Side-chain edits in a minibinder for DNA ligase

Target, DNA ligase: MKELLEVKKIFDSLASTSSRKEKERILEKYKNNRMFVECLQFLLDSNILTGISKNKICKNLNNTSHNELENIYDMLDYLIKNNTGRNIDVKTIQVFASKDEKLKDFIFNLATKSIKLGITYKTVDKIMPGLII

Starting binder, 79 residues: SIPFADMSPAARAIAHNRAERQRTLLRINQKNYPRARRELAAAPPGSEDAKWLEGQIRAYHKVILRLKALLRRYRRQQQ

Co-folded model of the target and the binder:
Amino acid sequence: MKELLEVKKIFDSLASTSSRKEKERILEKYKNNRMFVECLQFLLDSNILTGISKNKICKNLNNTSHNELENIYDMLDYLIKNNTGRNIDVKTIQVFASKDEKLKDFIFNLATKSIKLGITYKTVDKIMPGLII
Amino acid sequence: SIPFADMSPAARAIAHNRAERQRTLLRINQKNYPRARRELAAAPPGSEDAKWLEGQIRAYHKVILRLKALLRRYRRQQQ
Repeated sequence: MKELLEVKKIFDSLASTSSRKEKERILEKYKNNRMFVECLQFLLDSNILTGISKNKICKNLNNTSHNELENIYDMLDYLIKNNTGRNIDVKTIQVFASKDEKLKDFIFNLATKSIKLGITYKTVDKIMPGLII
Repeated sequence: SIPFADMSPAARAIAHNRAERQRTLLRINQKNYPRARRELAAAPPGSEDAKWLEGQIRAYHKVILRLKALLRRYRRQQQ
């Protein structure tokens, strides 16, 4: 979770600037950070569907079972494999996000693919060739 | 796109890894597409659940077609 907070800050930096040159500099600086790269790939790959909308992720699911996720990599893999937005899937993400209040919104926005970075596939492919399909 | 014979070893490795990821995603979406269709058949017609599932089914279909096209392009590069 501490490393994920660093990744959240990188995403915040990307979102906070309108400069393509600044976005490229940030991508170049962190292109070898595995956790950042995997979260970025998940977010930007249009072939990855999660089936969870912003409305769904906020549902009250009191009596719903869930799976346990240990880390962000488990979450990304889980959502790739379980991409139909079932209540168990939504609850699983809610429980994972509840482990750290500072990361809750970032985790929800990643799981719903609703983070807007303002970067194009061409920009990412320039800095990190082959990351996005 | 250029054929594999004209690519560096590093560029060929990137293309191979990309294709492996594309195949994995294709397999996953092909598995989940019929599940979503079964769930739609079980949902009340015109319900909010049915409308959501219809959208998801269209998204799966679009992604499946795109992945098949990308993998066909990759296979042509190998020739």

The site consists mostly of target loops: one runs from D45 through N47, I48 and L49, another from N82 to R86, and a third from P129 to the end of the chain at I133. Target helices add Q41, K56, I80 and K81. The binder meets this surface with two helices. Below, target residues are always marked as the target's, and all others belong to the binder. Every structure and outcome comes from comparing computed models, and none is measured.

1. How does R to V at position 21, together with A to G at position 59, look for binding? Poor: predicted binding falls below that of the starting design, which remains the current lead. R21, on the first helix, forms a salt bridge with target D45 and rests against target Q41, whereas valine only grazes target I80. On the second helix, glycine gives up most of alanine's contact with target L49. The binder also shifts, and N29 loses its hydrogen bond to target N83. Either edit could contribute.

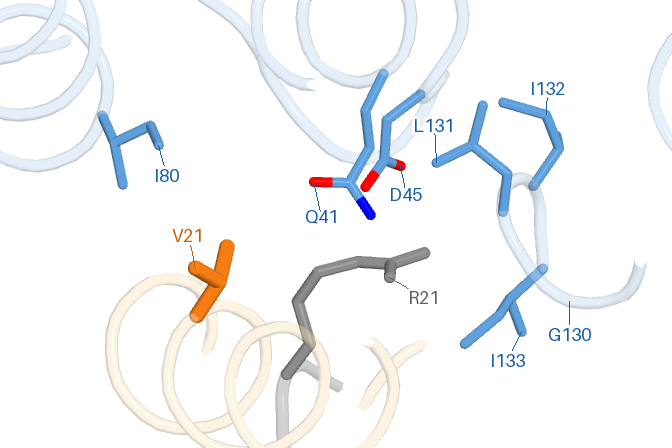
R to V at position 21 near target Q41, D45 and I80, with the old side chain gray, the new one orange and target residues blue. Each close-up shows one of several predicted models, with close polar atoms joined by dashes; the text follows the consensus of the predictions, so the two can differ.

2. Does E to M at position 39 help or hurt? It helps predicted binding greatly, and this variant becomes the current lead. Glutamate at this first-helix position has no lasting contact with the target. Methionine lies against target T84 and R86, and R35 now meets target T84 too. A flexible nonpolar chain probably suits the threonine's methyl group and the arginine's hydrocarbon stem.

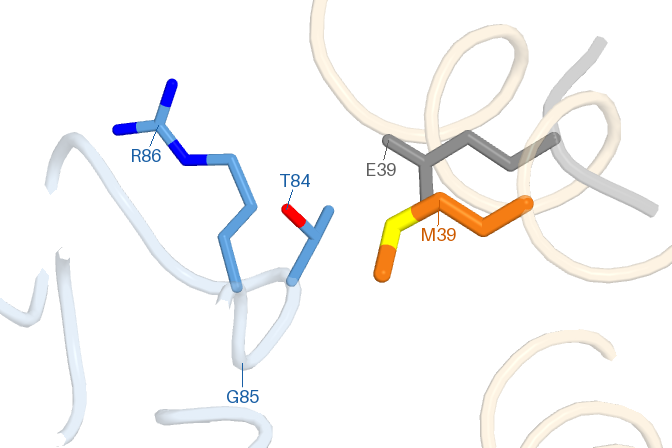
E to M at position 39, beside target T84, G85 and R86.

3. Would R to N at position 18 with L to N at position 67 be worth keeping? No, predicted binding declines sharply. N18 still touches target I133, as the arginine does, but N67 on the second helix retains little of leucine's contact with target N47. That lost packing is a plausible cause, although this step does not separate the edits.

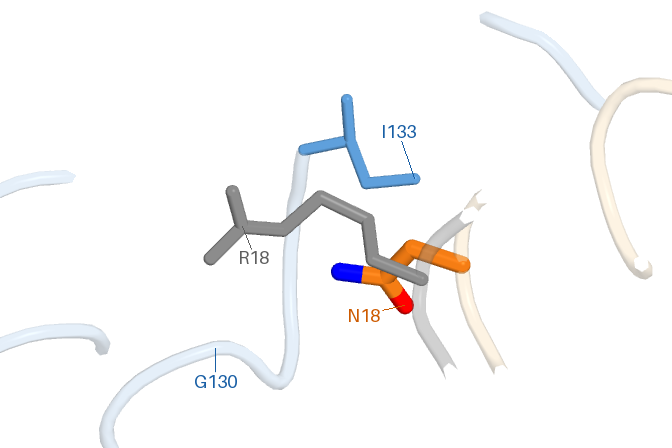
R to N at position 18, beside target G130 and I133.

4. Would N to H at position 32 make the design bind any differently from the current lead? Yes, it is predicted to bind much more weakly. N32, on the first helix, hydrogen-bonds to both target N83 and the backbone of target K81. Histidine keeps only the bond to target N83, and R35, M39 and W52 each lose some contact. The ring may be too bulky for a spot that fits a small amide.

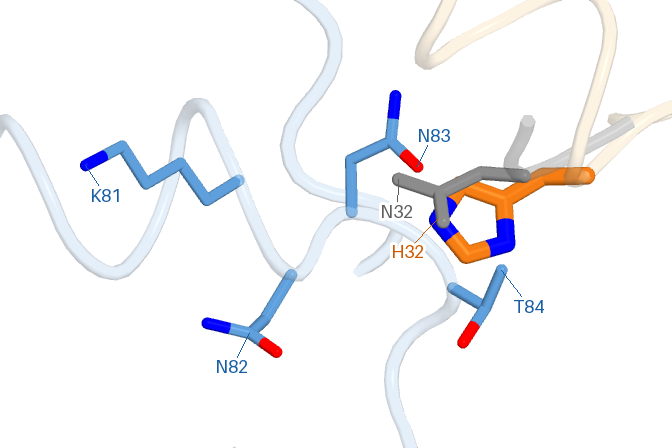
N to H at position 32, with target K81, N83 and T84.

5. Does the variant with R to T at position 21 gain or lose affinity? It loses a great deal of predicted affinity. Threonine just brushes target I133, giving up the salt bridge to target D45 and the contact with target Q41. With no other contacts changing, arginine's reach and positive charge appear to be what is missed.

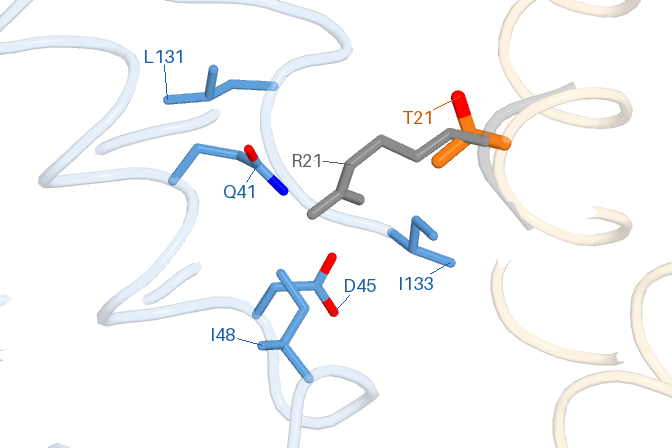
R to T at position 21, with target Q41, D45 and I133.

6. How does M to L at position 39 look for binding? Unfavorable, as modelled binding deteriorates. Leucine only skims target T84 and R86, where methionine settles against both. Since both side chains are nonpolar, the difference probably lies in shape: branched leucine does not extend as far.

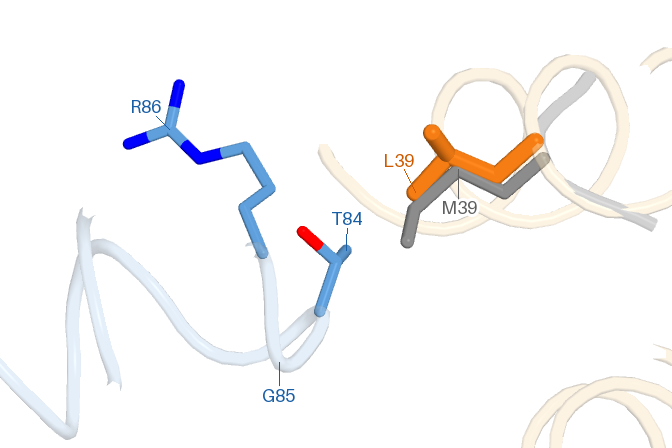
M to L at position 39, near target T84 and R86.

7. Does R to E at position 21, combined with V to F at position 63, help or hurt? It hurts predicted binding badly. The variant cannot be placed reliably on the target, so its contacts are unknown. Glutamate might repel target D45, and phenylalanine might crowd target N47 and L49, where V63 of the second helix sits. Both explanations are inferences from the current lead's structure.

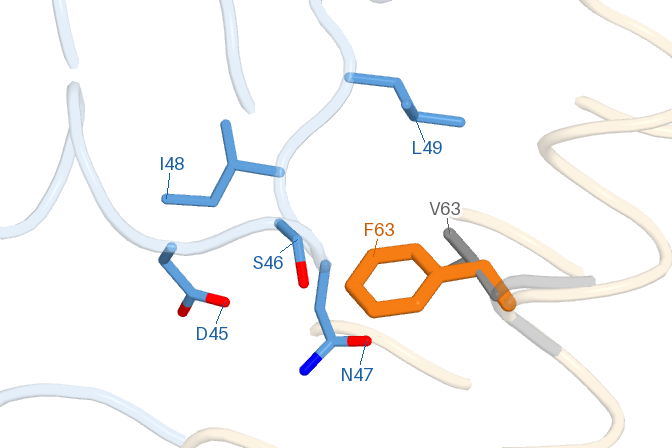
V to F at position 63, laid onto the current lead's pose near target N47 and L49.

8. If Q to N at position 22 and M to W at position 39 were adopted, would they be worth keeping? Not especially; predicted binding barely changes, and the current lead stays. Tryptophan covers target T84 and R86 as methionine does, consistent with a need for reach. N22, on the first helix, trades contact with target I133 for a faint touch on target N47. Other contacts come and go, and the edits could be offsetting each other.

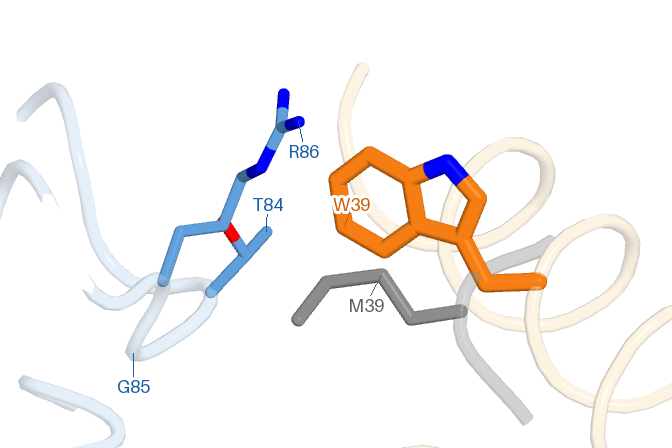
M to W at position 39, near target T84 and R86.

9. Would R to Y at position 21 change how the binder holds the target? Yes, the hold is predicted to be far weaker. Tyrosine leans on target I133 instead of engaging target Q41 and D45, and L25 loses contact with target I48. A large neutral side chain seems unable to stand in for the charge pair.

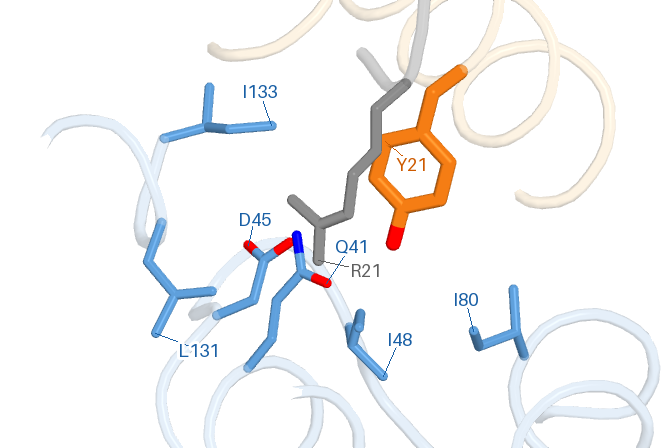
R to Y at position 21, with target Q41, D45, I48 and I133.

10. Is affinity gained or lost with M to E at position 39 and W to Y at position 52? Predicted affinity is lost, by a wide margin. Glutamate gives up the contacts with target T84 and R86. On the second helix, tyrosine replaces tryptophan's broad contact across target G51, I52, S53 and K56 with hydrogen bonds to target K56 and the backbone of target G51. Reversing step 2 could account for the drop, so tyrosine's own effect is uncertain.

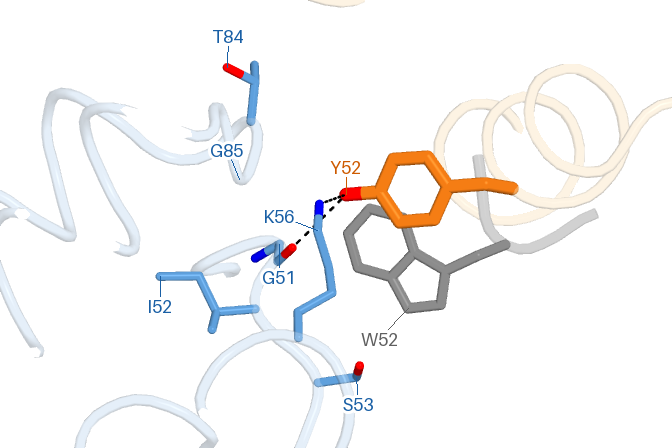
W to Y at position 52, with target G51, I52, S53 and K56.

11. How does R to L at position 66 look for binding? Poor, with weaker binding predicted. From the second helix, R66 hydrogen-bonds to target S46 and N47. Leucine's side chain cannot form such bonds and scarcely reaches target N47. R35 gains contacts with target T84 and R86, but these apparently do not make up for the lost polar interactions.

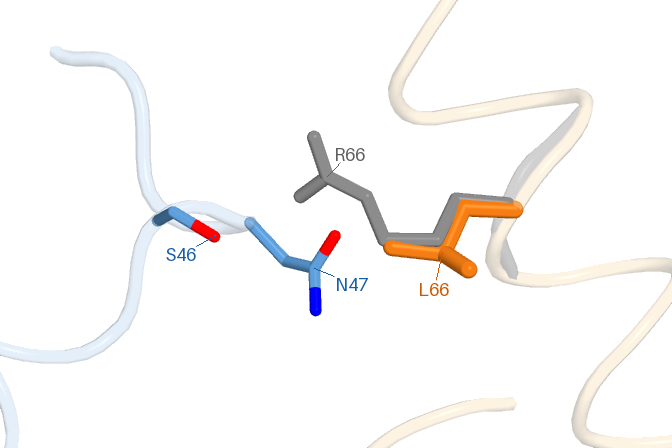
R to L at position 66, beside target S46 and N47.

12. Does Q to S at position 22 help or hurt? It helps predicted binding, and S22 joins M39 in the current lead. Serine has less contact with target I133 than glutamine does, so its own contacts do not explain the gain. However, R18 gains a salt bridge to target D125 and a hydrogen bond to the backbone of target I132, while R66 bonds to the backbone of target S46. The smaller residue may let these groups settle closer.

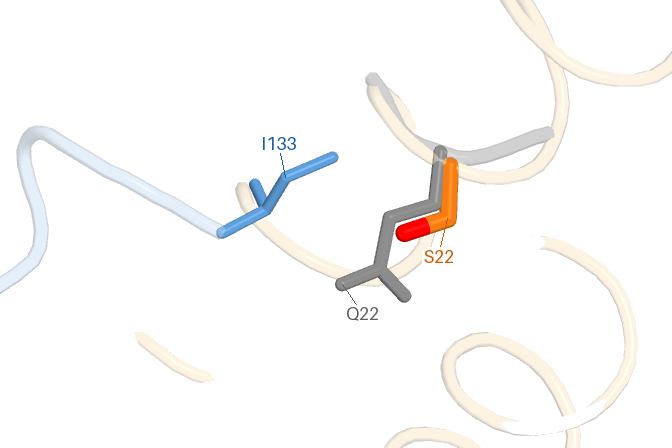
Q to S at position 22, beside target I133.

13. Would E to R at position 54 be worth adopting? Not particularly; computed binding stays about level, and the edit is not carried forward. Neither side chain at this second-helix position keeps in touch with the target, which probably explains why even a charge reversal matters so little.

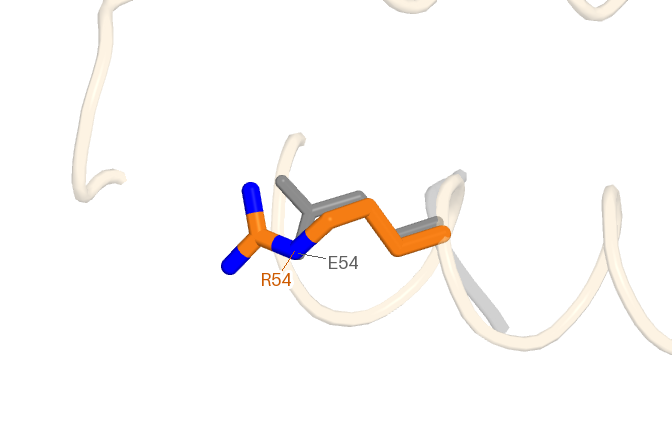
E to R at position 54, with no target residue near enough to draw.

14. Would Y to M at position 60 leave the design binding any differently? No, predicted binding is essentially the same, and the current lead keeps tyrosine. Methionine preserves this second-helix contact with target L49 but loses the hydrogen bonds to target N83. Meanwhile Q56 bonds to the backbone of target N83, and W52 reaches target T84 and G85, which may compensate.

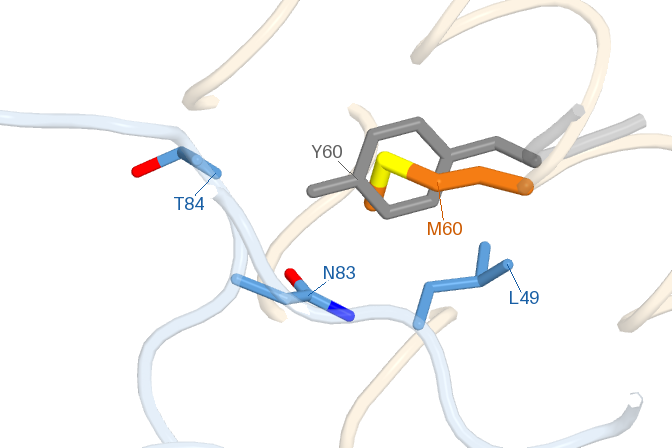
Y to M at position 60, with target L49, N83 and T84.

15. Does the variant with N to Q at position 32 gain or lose affinity? It suffers a large loss of predicted affinity. Glutamine keeps the bond to the backbone of target K81 and still touches target N83 and T84, but no longer hydrogen-bonds to target N83. Histidine in step 4 loses the other bond, suggesting that asparagine has the length and shape to make both at once.

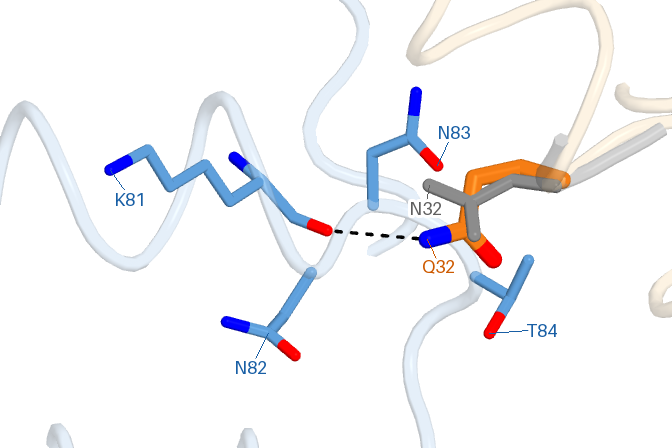
N to Q at position 32, with target K81, N83 and T84.

16. How does R to N at position 18, together with Y to I at position 60, look for binding? Promising: predicted binding improves, and both edits enter the current lead. N18 gives up arginine's links to target D125 and I132, bonds to the backbone of target G130 and stays against target I133. Isoleucine keeps contact with target L49 but leaves target N83, while A36 and W52 gain contacts on that same target loop. Neither edit can take sole credit, though N18's presence here makes position 67 the likelier source of the loss in step 3.

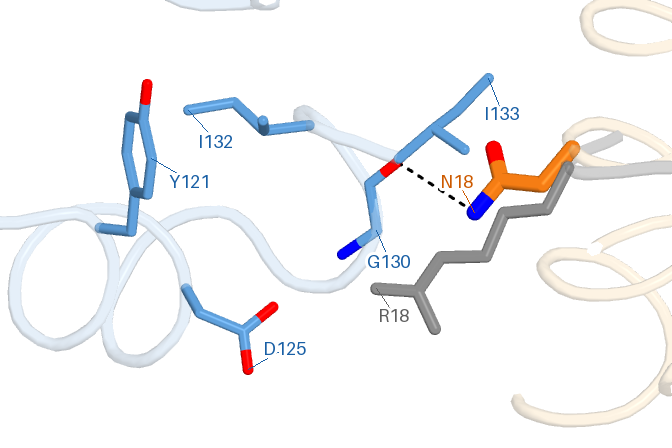
R to N at position 18, with target D125, G130, I132 and I133.

17. Does V to L at position 63 help or hurt? Neither, according to the prediction, so valine stays. Both side chains sit against target N47 and L49. With leucine, R35 gains contacts with target N82 and R86, while L25, I60 and L67 lose theirs with target I48, L49 and N47, respectively. The gains and losses may roughly cancel.

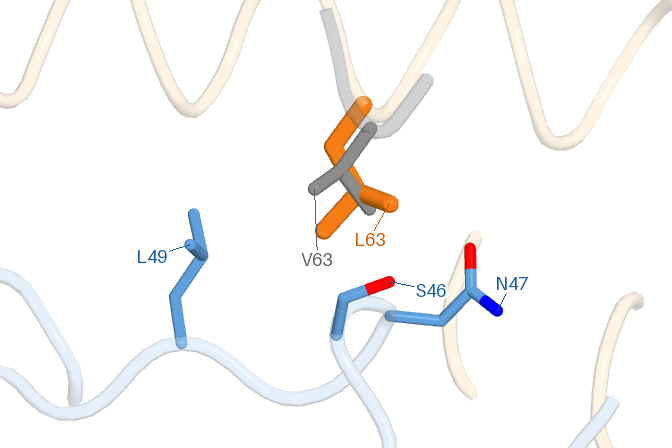
V to L at position 63, near target S46, N47 and L49.

18. If I to T at position 14 were adopted, would it be worth keeping? Not especially; expected binding hardly moves, and isoleucine is retained. This first-helix position simply exchanges contact with target P129 for contact with target G130. It seems to accept either a nonpolar or a small polar side chain.

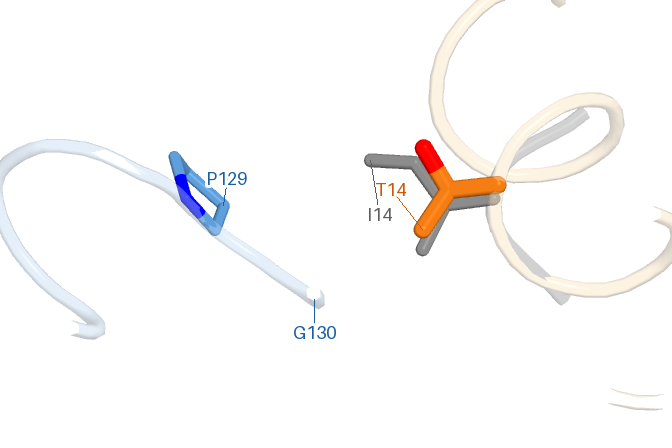
I to T at position 14, beside target P129 and G130.

19. Would N to T at position 29 alter binding relative to the current lead? Yes, modelled binding is much weaker. N29, on the first helix, hydrogen-bonds to target N83, which threonine hardly reaches. A36 also loses contact with target T84, and W52 with target T84 and G85. The asparagine's bond may help hold this whole loop against the binder.

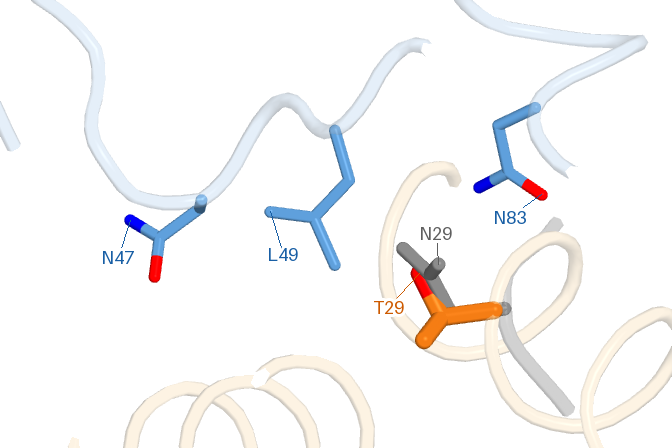
N to T at position 29, with target N47, L49 and N83.

The best design overall is the one from step 16. It carries E to M at position 39, Q to S at position 22, R to N at position 18 and Y to I at position 60. It is predicted to bind far better than the start, and its interface is modelled with confidence.

Final binder: SIPFADMSPAARAIAHNNAERSRTLLRINQKNYPRARRMLAAAPPGSEDAKWLEGQIRAIHKVILRLKALLRRYRRQQQ

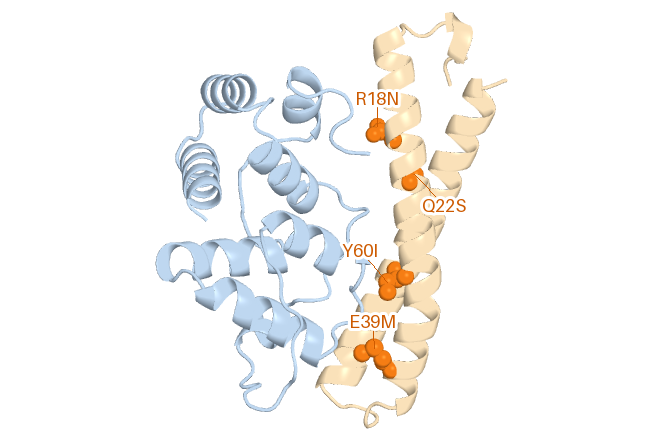
The final complex, with the target pale blue, the binder pale orange and the side chains that differ from the start as orange spheres.

Against this target, the predictions favor closely matched polar anchors: arginine at position 21 for target D45, asparagines at positions 29 and 32 for the loop around target N83, and arginine at position 66 for target S46. Around these they favor nonpolar contact, most clearly from a far-reaching side chain such as methionine at position 39, against target T84 and R86. Target L49 accepts isoleucine, methionine or tyrosine at position 60 and valine or leucine at position 63. Small serine is preferred at position 22, while asparagine at 18 and isoleucine at 60 are supported as a pair. Keeping W52, A59 and L67 is reasonable, though none is edited alone, and positions 14 and 54 appear tolerant.

The predictions disfavor removing the positive charge at position 21, replacing the asparagine at 29 or 32 even with another polar residue, putting leucine or glutamate at 39, and giving up the hydrogen bonds at 66. A bulky aromatic ring at position 63 is also suspect, although that evidence comes only from a paired edit.